Reshaping a Minibinder Surface Around a Loop Tryptophan

A tryptophan, set in a loop between a phenylalanine-glycine pair and two asparagines, is the most distinctive feature of this site. It belongs to the target, a PEP-CTERM protein-sorting domain-containing protein from Burkholderiales. The binder is a 76-residue minibinder. The complexes shown here are models, and whether a change helps, hurts or leaves binding alone is likewise computed, not measured.

Target sequence: MRQAAPCGPDTMRKTSFAALSAMFLIAGAQAGPIDGAISSHTVRLTGFSNGYAVVDGTTDPWGNIGAGRFSGTLDGASFLTYCTDLSQSFGWNNTYTYTLVANGRSHGFTNAQADLLGRLYTRAGQVQNTDQSVAFQLSVWEIMNDLSPASVTAGNFRLLSGASTQQRGLANTWLAEISQADAARSFNAQRLYSSVAQDFVIFTPVPLEQTITRVPEPGTVSLVALAVAGLLASRRRRH
Starting binder sequence: GLEDVEKQLKKLMKVAKESKGSPKDKKKIKDAAREFMKMMYDAMPGADDEDMKFLKKLFKEAANNPKIRPYIKGFV

Predicted complex (target, then binder):
Amino acid sequence: MRQAAPCGPDTMRKTSFAALSAMFLIAGAQAGPIDGAISSHTVRLTGFSNGYAVVDGTTDPWGNIGAGRFSGTLDGASFLTYCTDLSQSFGWNNTYTYTLVANGRSHGFTNAQADLLGRLYTRAGQVQNTDQSVAFQLSVWEIMNDLSPASVTAGNFRLLSGASTQQRGLANTWLAEISQADAARSFNAQRLYSSVAQDFVIFTPVPLEQTITRVPEPGTVSLVALAVAGLLASRRRRH
Amino acid sequence: GLEDVEKQLKKLMKVAKESKGSPKDKKKIKDAAREFMKMMYDAMPGADDEDMKFLKKLFKEAANNPKIRPYIKGFV
């Protein structure tokens, strides 16, 4: 199985702990409720969907990591994602349990990160080649590691080696575009959090600001519907 | 294919064995580890369970070498 430690300063020791961490998931009420928890999901990653580059960056303590769009499954359905956490790794072809966490909470994205990630996906989420696959992952890491994300070659996240000039330039171009005050955002980004394995991002369309359906506040209706669906699914699968 | 990954592992092991711990030697190991990881990732698309098991075995051999371990991220 190919390990995706491309996302983290993680080591084989953490990967070995990933197997132990599956056992932790079984004992996984180890922490109290995760603040902002929305729903529970399973993720299994099996490869890169549009190529990758092997890179080394400053927030990765010593590794040669793969940068690109991952492919696999979310709750058994096809799923494309990116690593958001350079401090952890995961095992390829292994299934892990994740918590979807609300933005602005301690285990979720900050609101600033989520906004920029949503803008990034709006601008560049249609990845069709290796350069775009690599540049997107680099941009995600820059957003997650720098307060004013601008360059994958400067700041807290900084490439030391790997990724072509075109890939670096494309990432920097996207970062500049999404930082403009009028940059479009038609997607939300939310964190799939695990205490024992690499975190990932899920992108969903910004909910339509439709006319009122059943209640005066559409957000309330949407949250209730999501909660009910989650409860029904949970009743079938609650462990 | 998988034979090419195994050949790169042997090359990486040789570079590590010849290392005297200098910064130059460490860079040689890091560069060889980069090529090994690239070949590991390139072998992954379309790999069946047996191929993945074999790739995990090769990665574990590399990761058991303390001179190599800092330059590879998990492949389990």
């Amino acid at each position: 199985m190919r390990q995706a430690a491309p996302c983290g300063p993680d080591t084989m020791r953490k990967t070995s702990f990933a197997a132990l961490s599956a056992m932790f998931l079984i004992a996984g009420a180890q922490a109290g409720p995760i603040d902002g928890a929305i729903s529970s999901h399973t993720v299994r990653l099996t490869g890169f969907s549009n190529g990758y580059a092997v890179v080394d960056g400053t927030t990765d303590p010593w590794g040669n990591i793969g940068a690109g769009r991952f492919s696999g499954t979310l709750d058994g359905a096809s799923f494309l994602t990116y690593c958001t956490d350079l401090s952890q790794s995961f095992g390829w072809n292994n299934t892990y349990t994740y918590t979807l966490v609300a933005n602005g909470r301690s285990h979720g994205f900050t609101n600033a990160q989520a906004d920029l990630l949503g803008r990034l996906y709006t601008r560049a989420g249609q990845v069709q080649n290796t350069d775009q696959s690599v540049a997107f992952q680099l941009s995600v890491w820059e957003i997650m590691n720098d307060l004013s994300p601008a360059s994958v070659t400067a700041g807290n996240f900084r490439l030391l080696s790997g990724a072509s000039t075109q890939q670096r330039g494309l990432a920097n171009t996207w970062l500049a575009e999404i930082s403009q005050a009028d940059a479009a955002r038609s997607f939300n980004a939310q964190r799939l959090y695990s205490s024992v394995a690499q975190d990932f991002v899920i992108f969903t369309p910004v909910p339509l600001e439709q006319t009122i359906t059943r209640v005066p506040e559409p957000g309330t209706v949407s949250l209730v519907a999501l909660a009910v669906a989650g409860l029904l699914a949970s009743r079938r699968r609650r462990h | 294919g998988l034979e090419d990954v195994e050949k790169q592992l042997k090359k990486l092991m040789k570079v590590a064995k010849e290392s005297k711990g200098s910064p130059k030697d460490k860079k040689k190991i890091k560069d060889a580890a980069r090529e090994f990881m690239k070949m590991m990732y390139d072998a992954m698309p379309g790999a069946d369970d047996e191929d993945m098991k074999f790739l995990k075995k090769l990665f574990k051999e590399a990761a058991n070498n303390p001179k190599i371990r800092p330059y590879i991220k998990g492949f389990v």

The tryptophan is target Trp92. Around it lie Phe48, Tyr52, Val54 and Gly66, with the more polar Asp56, Asn64, Asn93, Asn94 and Ser161 nearby. In the starting model, binder helix 2 supplies Lys30, Arg34, Lys38, Tyr41, Asp42 and Met44; helix 3 supplies Met52 and Lys56; and the closing loop supplies Tyr71, Lys73 and Phe75. Each variant below is compared with the running best, which at first is the starting design.

1. Q: On helix 2, Asp42 hydrogen-bonds to target Tyr52 and Met44 packs against Trp92, while Lys73 in the closing loop packs against Trp62. Predict the consequence of D42E + M44K + K73Q for target engagement.
A: Probably much weaker engagement. The running best stays as it was. The model gives no trustworthy placement for this variant, so its new contacts cannot be read. One likely contributor is Lys44, which would put a charge where a nonpolar side chain met an aromatic ring, but the three changes are not separated.

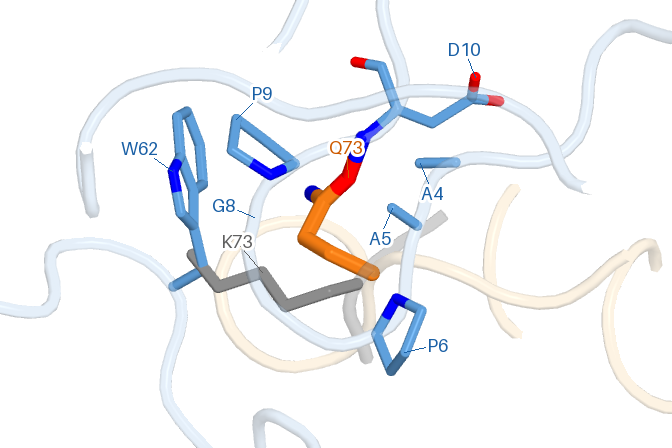
Close-up of K73Q near target Pro6, Pro9 and Trp62, with the old side chain gray, the new one orange and the target's residues blue. Only one of the repeated predictions is pictured each time, with dashes for its possible hydrogen bonds; some don't hold up in repeat predictions, and the text doesn't count them.

2. Q: Ala63 sits on helix 3 and makes no lasting contact with the target. Assuming the A63Q variant were built, would it beat the running best at binding the target?
A: Most likely, yes. A63Q is carried forward as part of the new running best. Gln63 makes no lasting contact either, the binder shifts in its modelled position, and Lys56 no longer packs against target Met1. The gain belongs to this single change, but the contacts do not explain it.

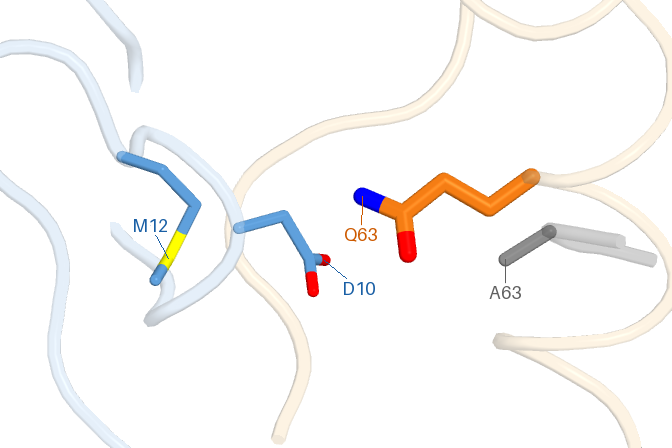
Close-up of A63Q near target Asp10 and Met12.

3. Q: Arg34 on helix 2 packs against target Val54, Asn64 and Ser161 and hydrogen-bonds to Ser161. Phe75 in the closing loop packs against Trp92. What is the expected binding outcome of R34S + F75L?
A: Probably greatly diminished binding. Neither change is kept. No dependable pose emerges, so nothing can be said of what Ser34 or Leu75 touches. Serine is much smaller than arginine and has no charge, and leucine lacks an aromatic ring; either loss may matter, and the pair cannot be told apart.

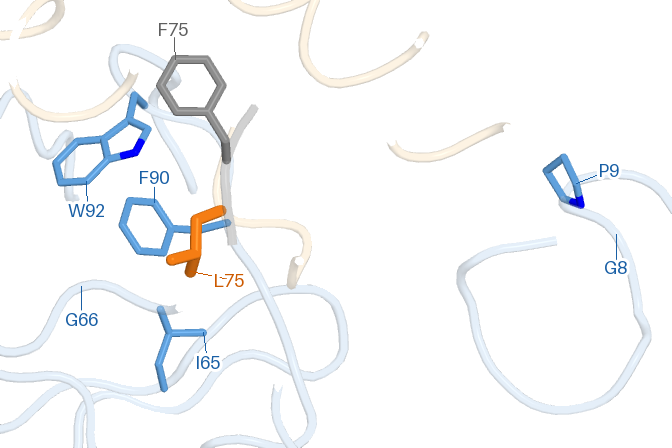
Close-up of F75L near target Ile65, Phe90 and Trp92.

4. Q: Three closing-loop residues change together. Tyr71 hydrogen-bonds to target Asn64 through its backbone, Lys73 grazes Pro6, Pro61 and Gly63, and Gly74 grazes Pro6 and Gly8. Predict the consequence of Y71Q + K73Q + G74Q for target engagement.
A: Probably much weaker engagement. The running best is unchanged. The modelled complex is too uncertain to show new contacts. Glutamine removes an aromatic ring at 71, a positive charge at 73 and the bare backbone of glycine at 74, and this variant cannot say which loss counts.

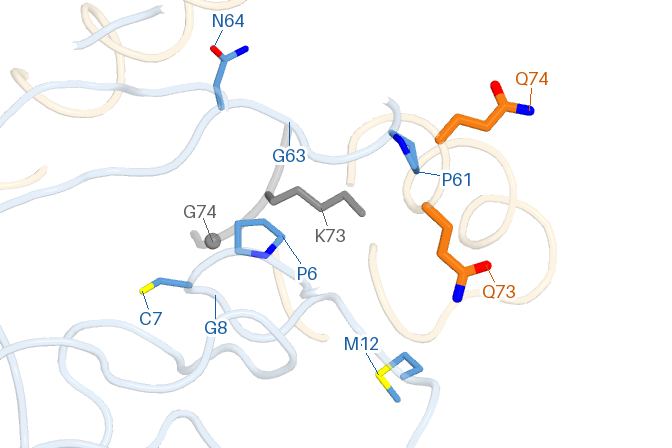
Close-up of K73Q and G74Q near target Pro6, Pro61 and Asn64, with the variant laid onto the earlier design's pose.

5. Q: Met44 on helix 2 packs against target Trp92, and Lys56 on helix 3 hydrogen-bonds to Asn94. Assuming the M44W + K56I variant were built, would it beat the running best at binding the target?
A: Probably not; it would fall far short. Both changes are dropped. The binder finds no settled position in the model. Isoleucine cannot form the side-chain hydrogen bond that Lys56 made, and tryptophan is much bulkier than methionine, so either change could be at fault.

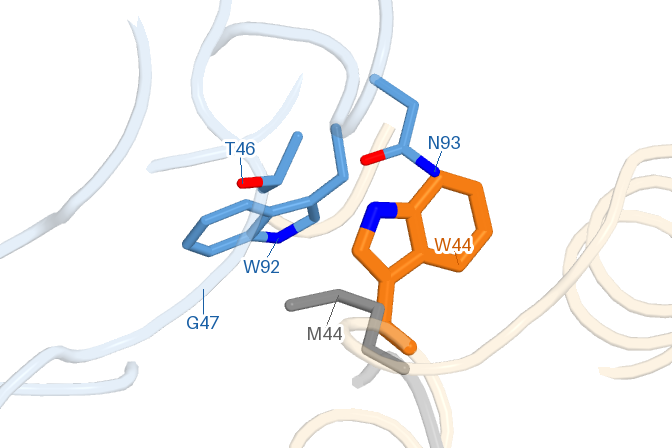
Close-up of M44W near target Thr46, Trp92 and Asn93, with the variant laid onto the earlier design's pose.

6. Q: Asp42 on helix 2 hydrogen-bonds to target Tyr52. In the closing loop, Gly74 grazes Pro6 and Gly8, and Phe75 packs against Trp92. What is the expected binding outcome of D42L + G74D + F75W?
A: Probably greatly diminished binding. The running best stands. With no credible pose, the new contacts are unknown. Leucine has no polar group with which to replace the bond to Tyr52, which may be part of the cause, though the two loop changes are just as open to suspicion.

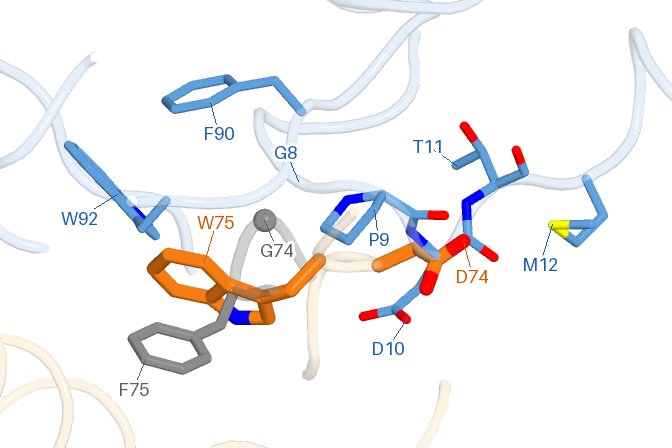
Close-up of F75W and G74D near target Pro9, Phe90 and Trp92, with the variant laid onto the earlier design's pose.

7. Q: Tyr41 on helix 2 packs against target Phe48, Tyr52, Val54, Gly66 and Trp92, and its side chain hydrogen-bonds to the backbone of Gly66. Val76, the last residue, shares a backbone-to-backbone hydrogen bond with Trp92. Predict the consequence of Y41E + V76L for target engagement.
A: Probably much weaker engagement. Neither change is carried forward. The model cannot place the variant with any assurance. Glutamate likely suits this spot poorly, because it swaps an aromatic ring for a negative charge among largely nonpolar and aromatic neighbors. V76L is not tested separately.

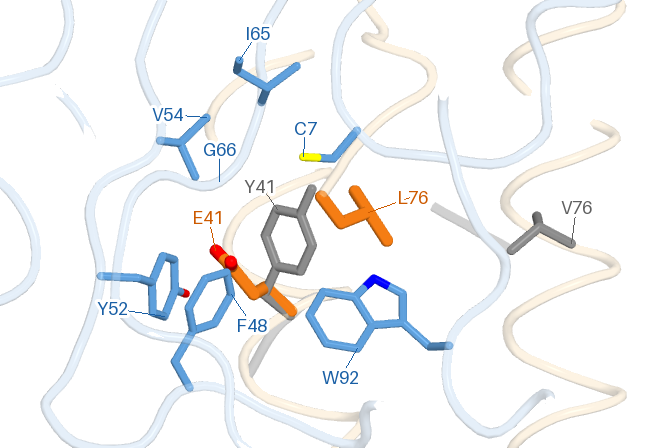
Close-up of V76L and Y41E near target Phe48, Val54 and Trp92, with the variant laid onto the earlier design's pose.

8. Q: Gln63 on helix 3 has no lasting target contact, while Tyr71 in the closing loop hydrogen-bonds to target Asn64 through its backbone. Assuming the Q63L + Y71F variant were built, would it beat the running best at binding the target?
A: Probably not; it would fall short. Gln63 and Tyr71 are retained. Leu63 now packs against target Asp10 and Met12, and Phe71 keeps the backbone bonding to Asn64. The listed contacts grow rather than shrink, so they do not explain the loss, and neither change can be singled out.

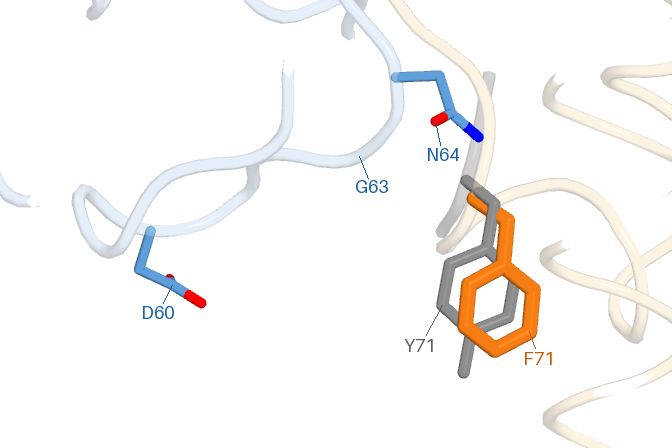
Close-up of Y71F near target Asp60, Gly63 and Asn64.

9. Q: Arg34 on helix 2 packs against target Val54, Asn64 and Ser161 and hydrogen-bonds to Ser161. Lys56 on helix 3 hydrogen-bonds to Asn94, and Gly74 in the closing loop grazes Pro6 and Gly8. What is the expected binding outcome of R34Q + K56L + G74V?
A: Probably greatly diminished binding. The running best does not change. No firm arrangement of the complex is modelled. Gln34 stays polar but is shorter than arginine and uncharged, while Leu56 cannot replace the side-chain hydrogen bond. Both are plausible causes, and G74V cannot be excluded.

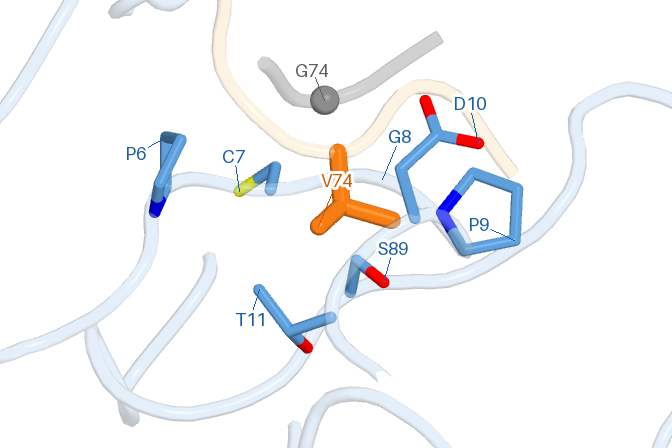
Close-up of G74V near target Pro6, Gly8 and Ser89, with the variant laid onto the earlier design's pose.

10. Q: Met37 on helix 2 grazes target Val54 and Asn64, Lys56 on helix 3 hydrogen-bonds to Asn94, and Lys73 in the closing loop grazes Pro6, Pro61 and Gly63. Predict the consequence of M37L + K56Q + K73R for target engagement.
A: Probably stronger engagement. All three changes join A63Q in the new running best. Leu37 now packs against Asn64, the Gln56 side chain hydrogen-bonds to the backbone of Trp92, and Arg73 packs against Pro6. Tyr41 loses its bond to the Gly66 backbone. The new contacts may outweigh that loss, but the credit is shared.

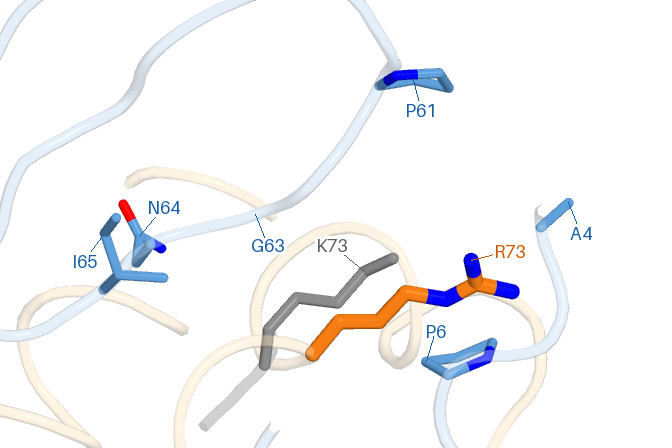
Close-up of K73R near target Pro6, Pro61 and Asn64.

11. Q: All three residues here are on helix 2. Leu37 packs against target Asn64, Asp42 both hydrogen-bonds to and packs against Tyr52, and Met44 packs against Trp92. Assuming the L37F + D42E + M44L variant were built, would it beat the running best at binding the target?
A: Probably not; it would fall far short. Leu37, Asp42 and Met44 remain. The model offers no reliable pose. Glutamate keeps the charge of aspartate and leucine stays nonpolar, so charge and polarity alone do not account for the result; differences in size or shape may, but the three are not isolated.

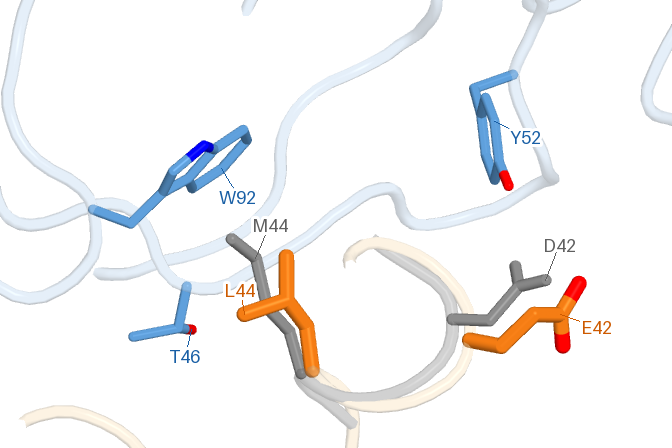
Close-up of M44L and D42E near target Thr46, Tyr52 and Trp92, with the variant laid onto the earlier design's pose.

12. Q: Lys38 on helix 2 hydrogen-bonds to target Tyr52 through its backbone, Met44 on the same helix packs against Trp92, and Gly74 in the closing loop grazes Gln88. What is the expected binding outcome of K38P + M44K + G74D?
A: Probably greatly diminished binding. None of the three is kept. The complex cannot be modelled with confidence. Proline tends to disturb a helix, and a charged Lys44 is a doubtful partner for Trp92, so there are at least two likely causes and no way to weigh them.

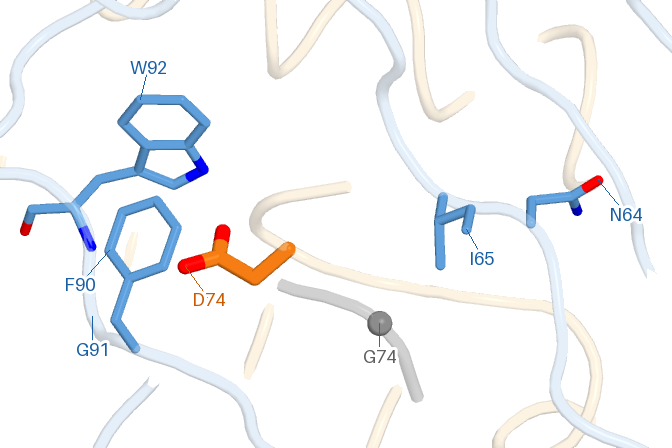
Close-up of G74D near target Phe90, Gly91 and Trp92, with the variant laid onto the earlier design's pose.

13. Q: Pro45, in the loop after helix 2, has no lasting target contact. Phe75 in the closing loop only grazes target Ser89, Phe90 and Trp92. Predict the consequence of P45Q + F75H for target engagement.
A: Probably stronger engagement. Both changes enter the new running best. Gln45 just brushes Phe48, while His75 packs against Trp92. Histidine is smaller and more polar than phenylalanine yet still aromatic, which may suit this spot, but P45Q could also have contributed.

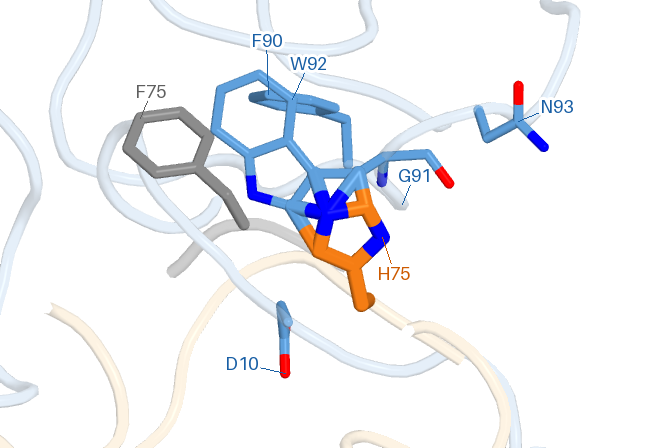
Close-up of F75H near target Phe90, Trp92 and Asn93, with the old binder laid onto the new pose.

14. Q: Leu37 on helix 2 packs against target Asn64, and Met52 on helix 3 packs against Thr46 and Asn93. Assuming the L37Y + M52L variant were built, would it beat the running best at binding the target?
A: Probably not; it would fall far short. Leu37 and Met52 stay. Both new side chains keep their predecessors' packing partners, but the binder moves: Tyr41 gains packing against Gly66, and Lys30 loses its packing against Gly63. Tyrosine's extra bulk may be behind the shift, though these contacts do not account for so large a drop.

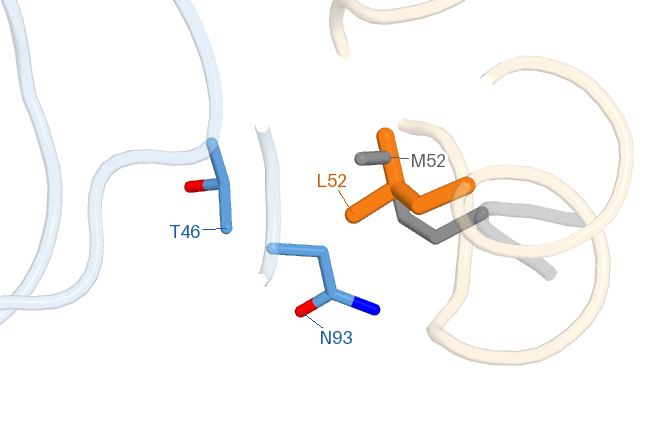
Close-up of M52L near target Thr46 and Asn93.

15. Q: Arg69 in the closing loop grazes target Trp62. What is the expected binding outcome of R69Y?
A: Probably unchanged binding. The running best keeps Arg69. Tyr69 has no lasting target contact, and the modelled position shifts. As only a glancing touch is lost, this position probably matters little to the interface.

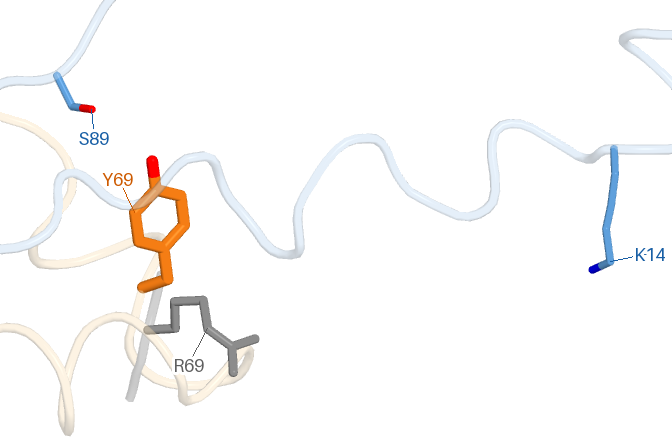
Close-up of R69Y near target Lys14 and Ser89.

16. Q: Arg73 in the closing loop packs against target Trp62. Predict the consequence of R73K for target engagement.
A: Probably no change in engagement. Arg73 stays in the running best. Lys73 also packs against Trp62 and adds a backbone hydrogen bond to Ser89. Both side chains are long and positively charged, which likely makes them interchangeable here.

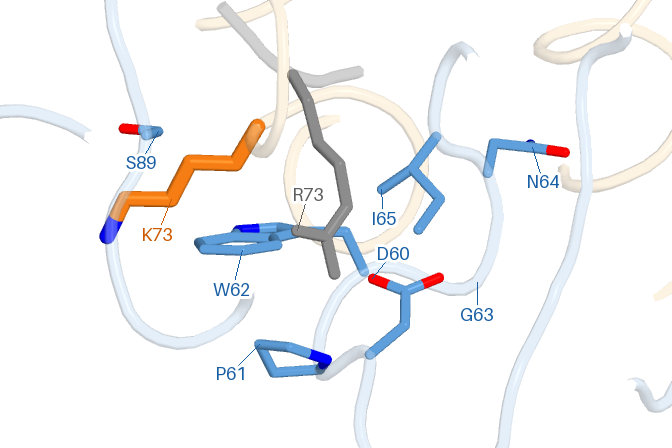
Close-up of R73K near target Pro61, Trp62 and Ser89.

17. Q: Lys38 on helix 2 hydrogen-bonds to target Tyr52 through its backbone. In the closing loop, Arg73 packs against Trp62 and His75 against Trp92. Assuming the K38T + R73M + H75Y variant were built, would it beat the running best at binding the target?
A: Probably not; it would fall short. All three changes are set aside. Thr38 keeps the backbone bond and Met73 keeps its packing. Tyr75 touches far more than His75 did: Ile65, Gly66, Phe70, Cys83, Phe90 and Trp92, with a side-chain hydrogen bond to the Gly66 backbone. The contacts therefore do not explain the loss.

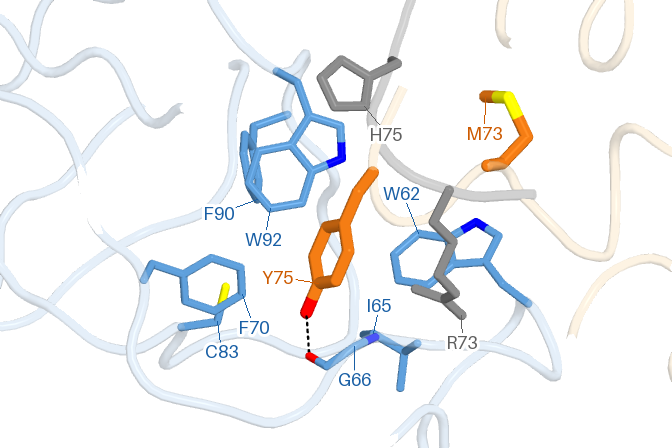
Close-up of H75Y and R73M near target Trp62, Phe70 and Trp92, with the old binder laid onto the new pose.

The overall best is the variant from paragraph 13. It differs from the starting design by M37L, P45Q, K56Q, A63Q, K73R and F75H, and it is predicted to bind far better than that design.

Final binder sequence: GLEDVEKQLKKLMKVAKESKGSPKDKKKIKDAAREFLKMMYDAMQGADDEDMKFLQKLFKEAQNNPKIRPYIRGHV

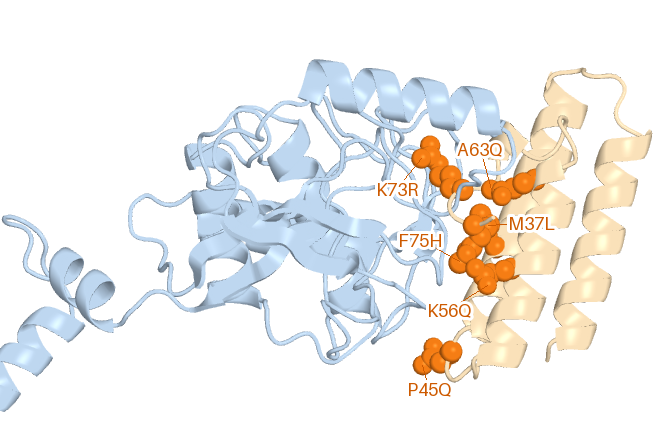
The whole final complex, with the target pale blue, the binder pale orange and the side chains that differ from the start as orange spheres.

What this target wants from a binder

The predictions favor a helix 2 that meets the target with mixed chemistry. Tyr41 provides an aromatic surface for Phe48, Tyr52, Val54 and Trp92; glutamate there went with a large loss, though V76L came along. Met44 faces Trp92 and Thr46. Lysine, tryptophan and leucine all accompanied large losses at 44, always in company, so keeping methionine is the cautious choice. Asp42 serves Tyr52, and neither glutamate nor leucine came through in its place. Arg34 reaches Asn64 and Ser161, and the shorter, uncharged serine and glutamine both sat in failing variants. Lys30 was never changed; its modelled salt bridge with Asp56 is a reason to keep a positive charge there.

At 37, leucine appeared in an improved variant, while phenylalanine and tyrosine appeared in much weaker ones, so a mid-sized nonpolar side chain looks safest. At 56, glutamine reaches the Trp92 backbone, Asn93 and Asn94, whereas isoleucine and leucine accompanied large losses; a polar side chain seems the better fit. At 73, lysine and arginine are predicted to be equivalent, the clearest lesson about side-chain type here because that swap was tested alone. At 75, histidine is favored over the phenylalanine, leucine, tryptophan and tyrosine variants, though never in isolation.

Avoid proline at 38, where the helix backbone meets Tyr52, and be wary of replacing Gly74, since every variant that did so fell far behind, always with other changes. Gln63 helps without an evident contact, and tyrosine at 69 makes no predicted difference. Above all, do not equate more contacts with better binding: the variants with Leu63 and Tyr75 both touched more of the target and were still predicted to be weaker.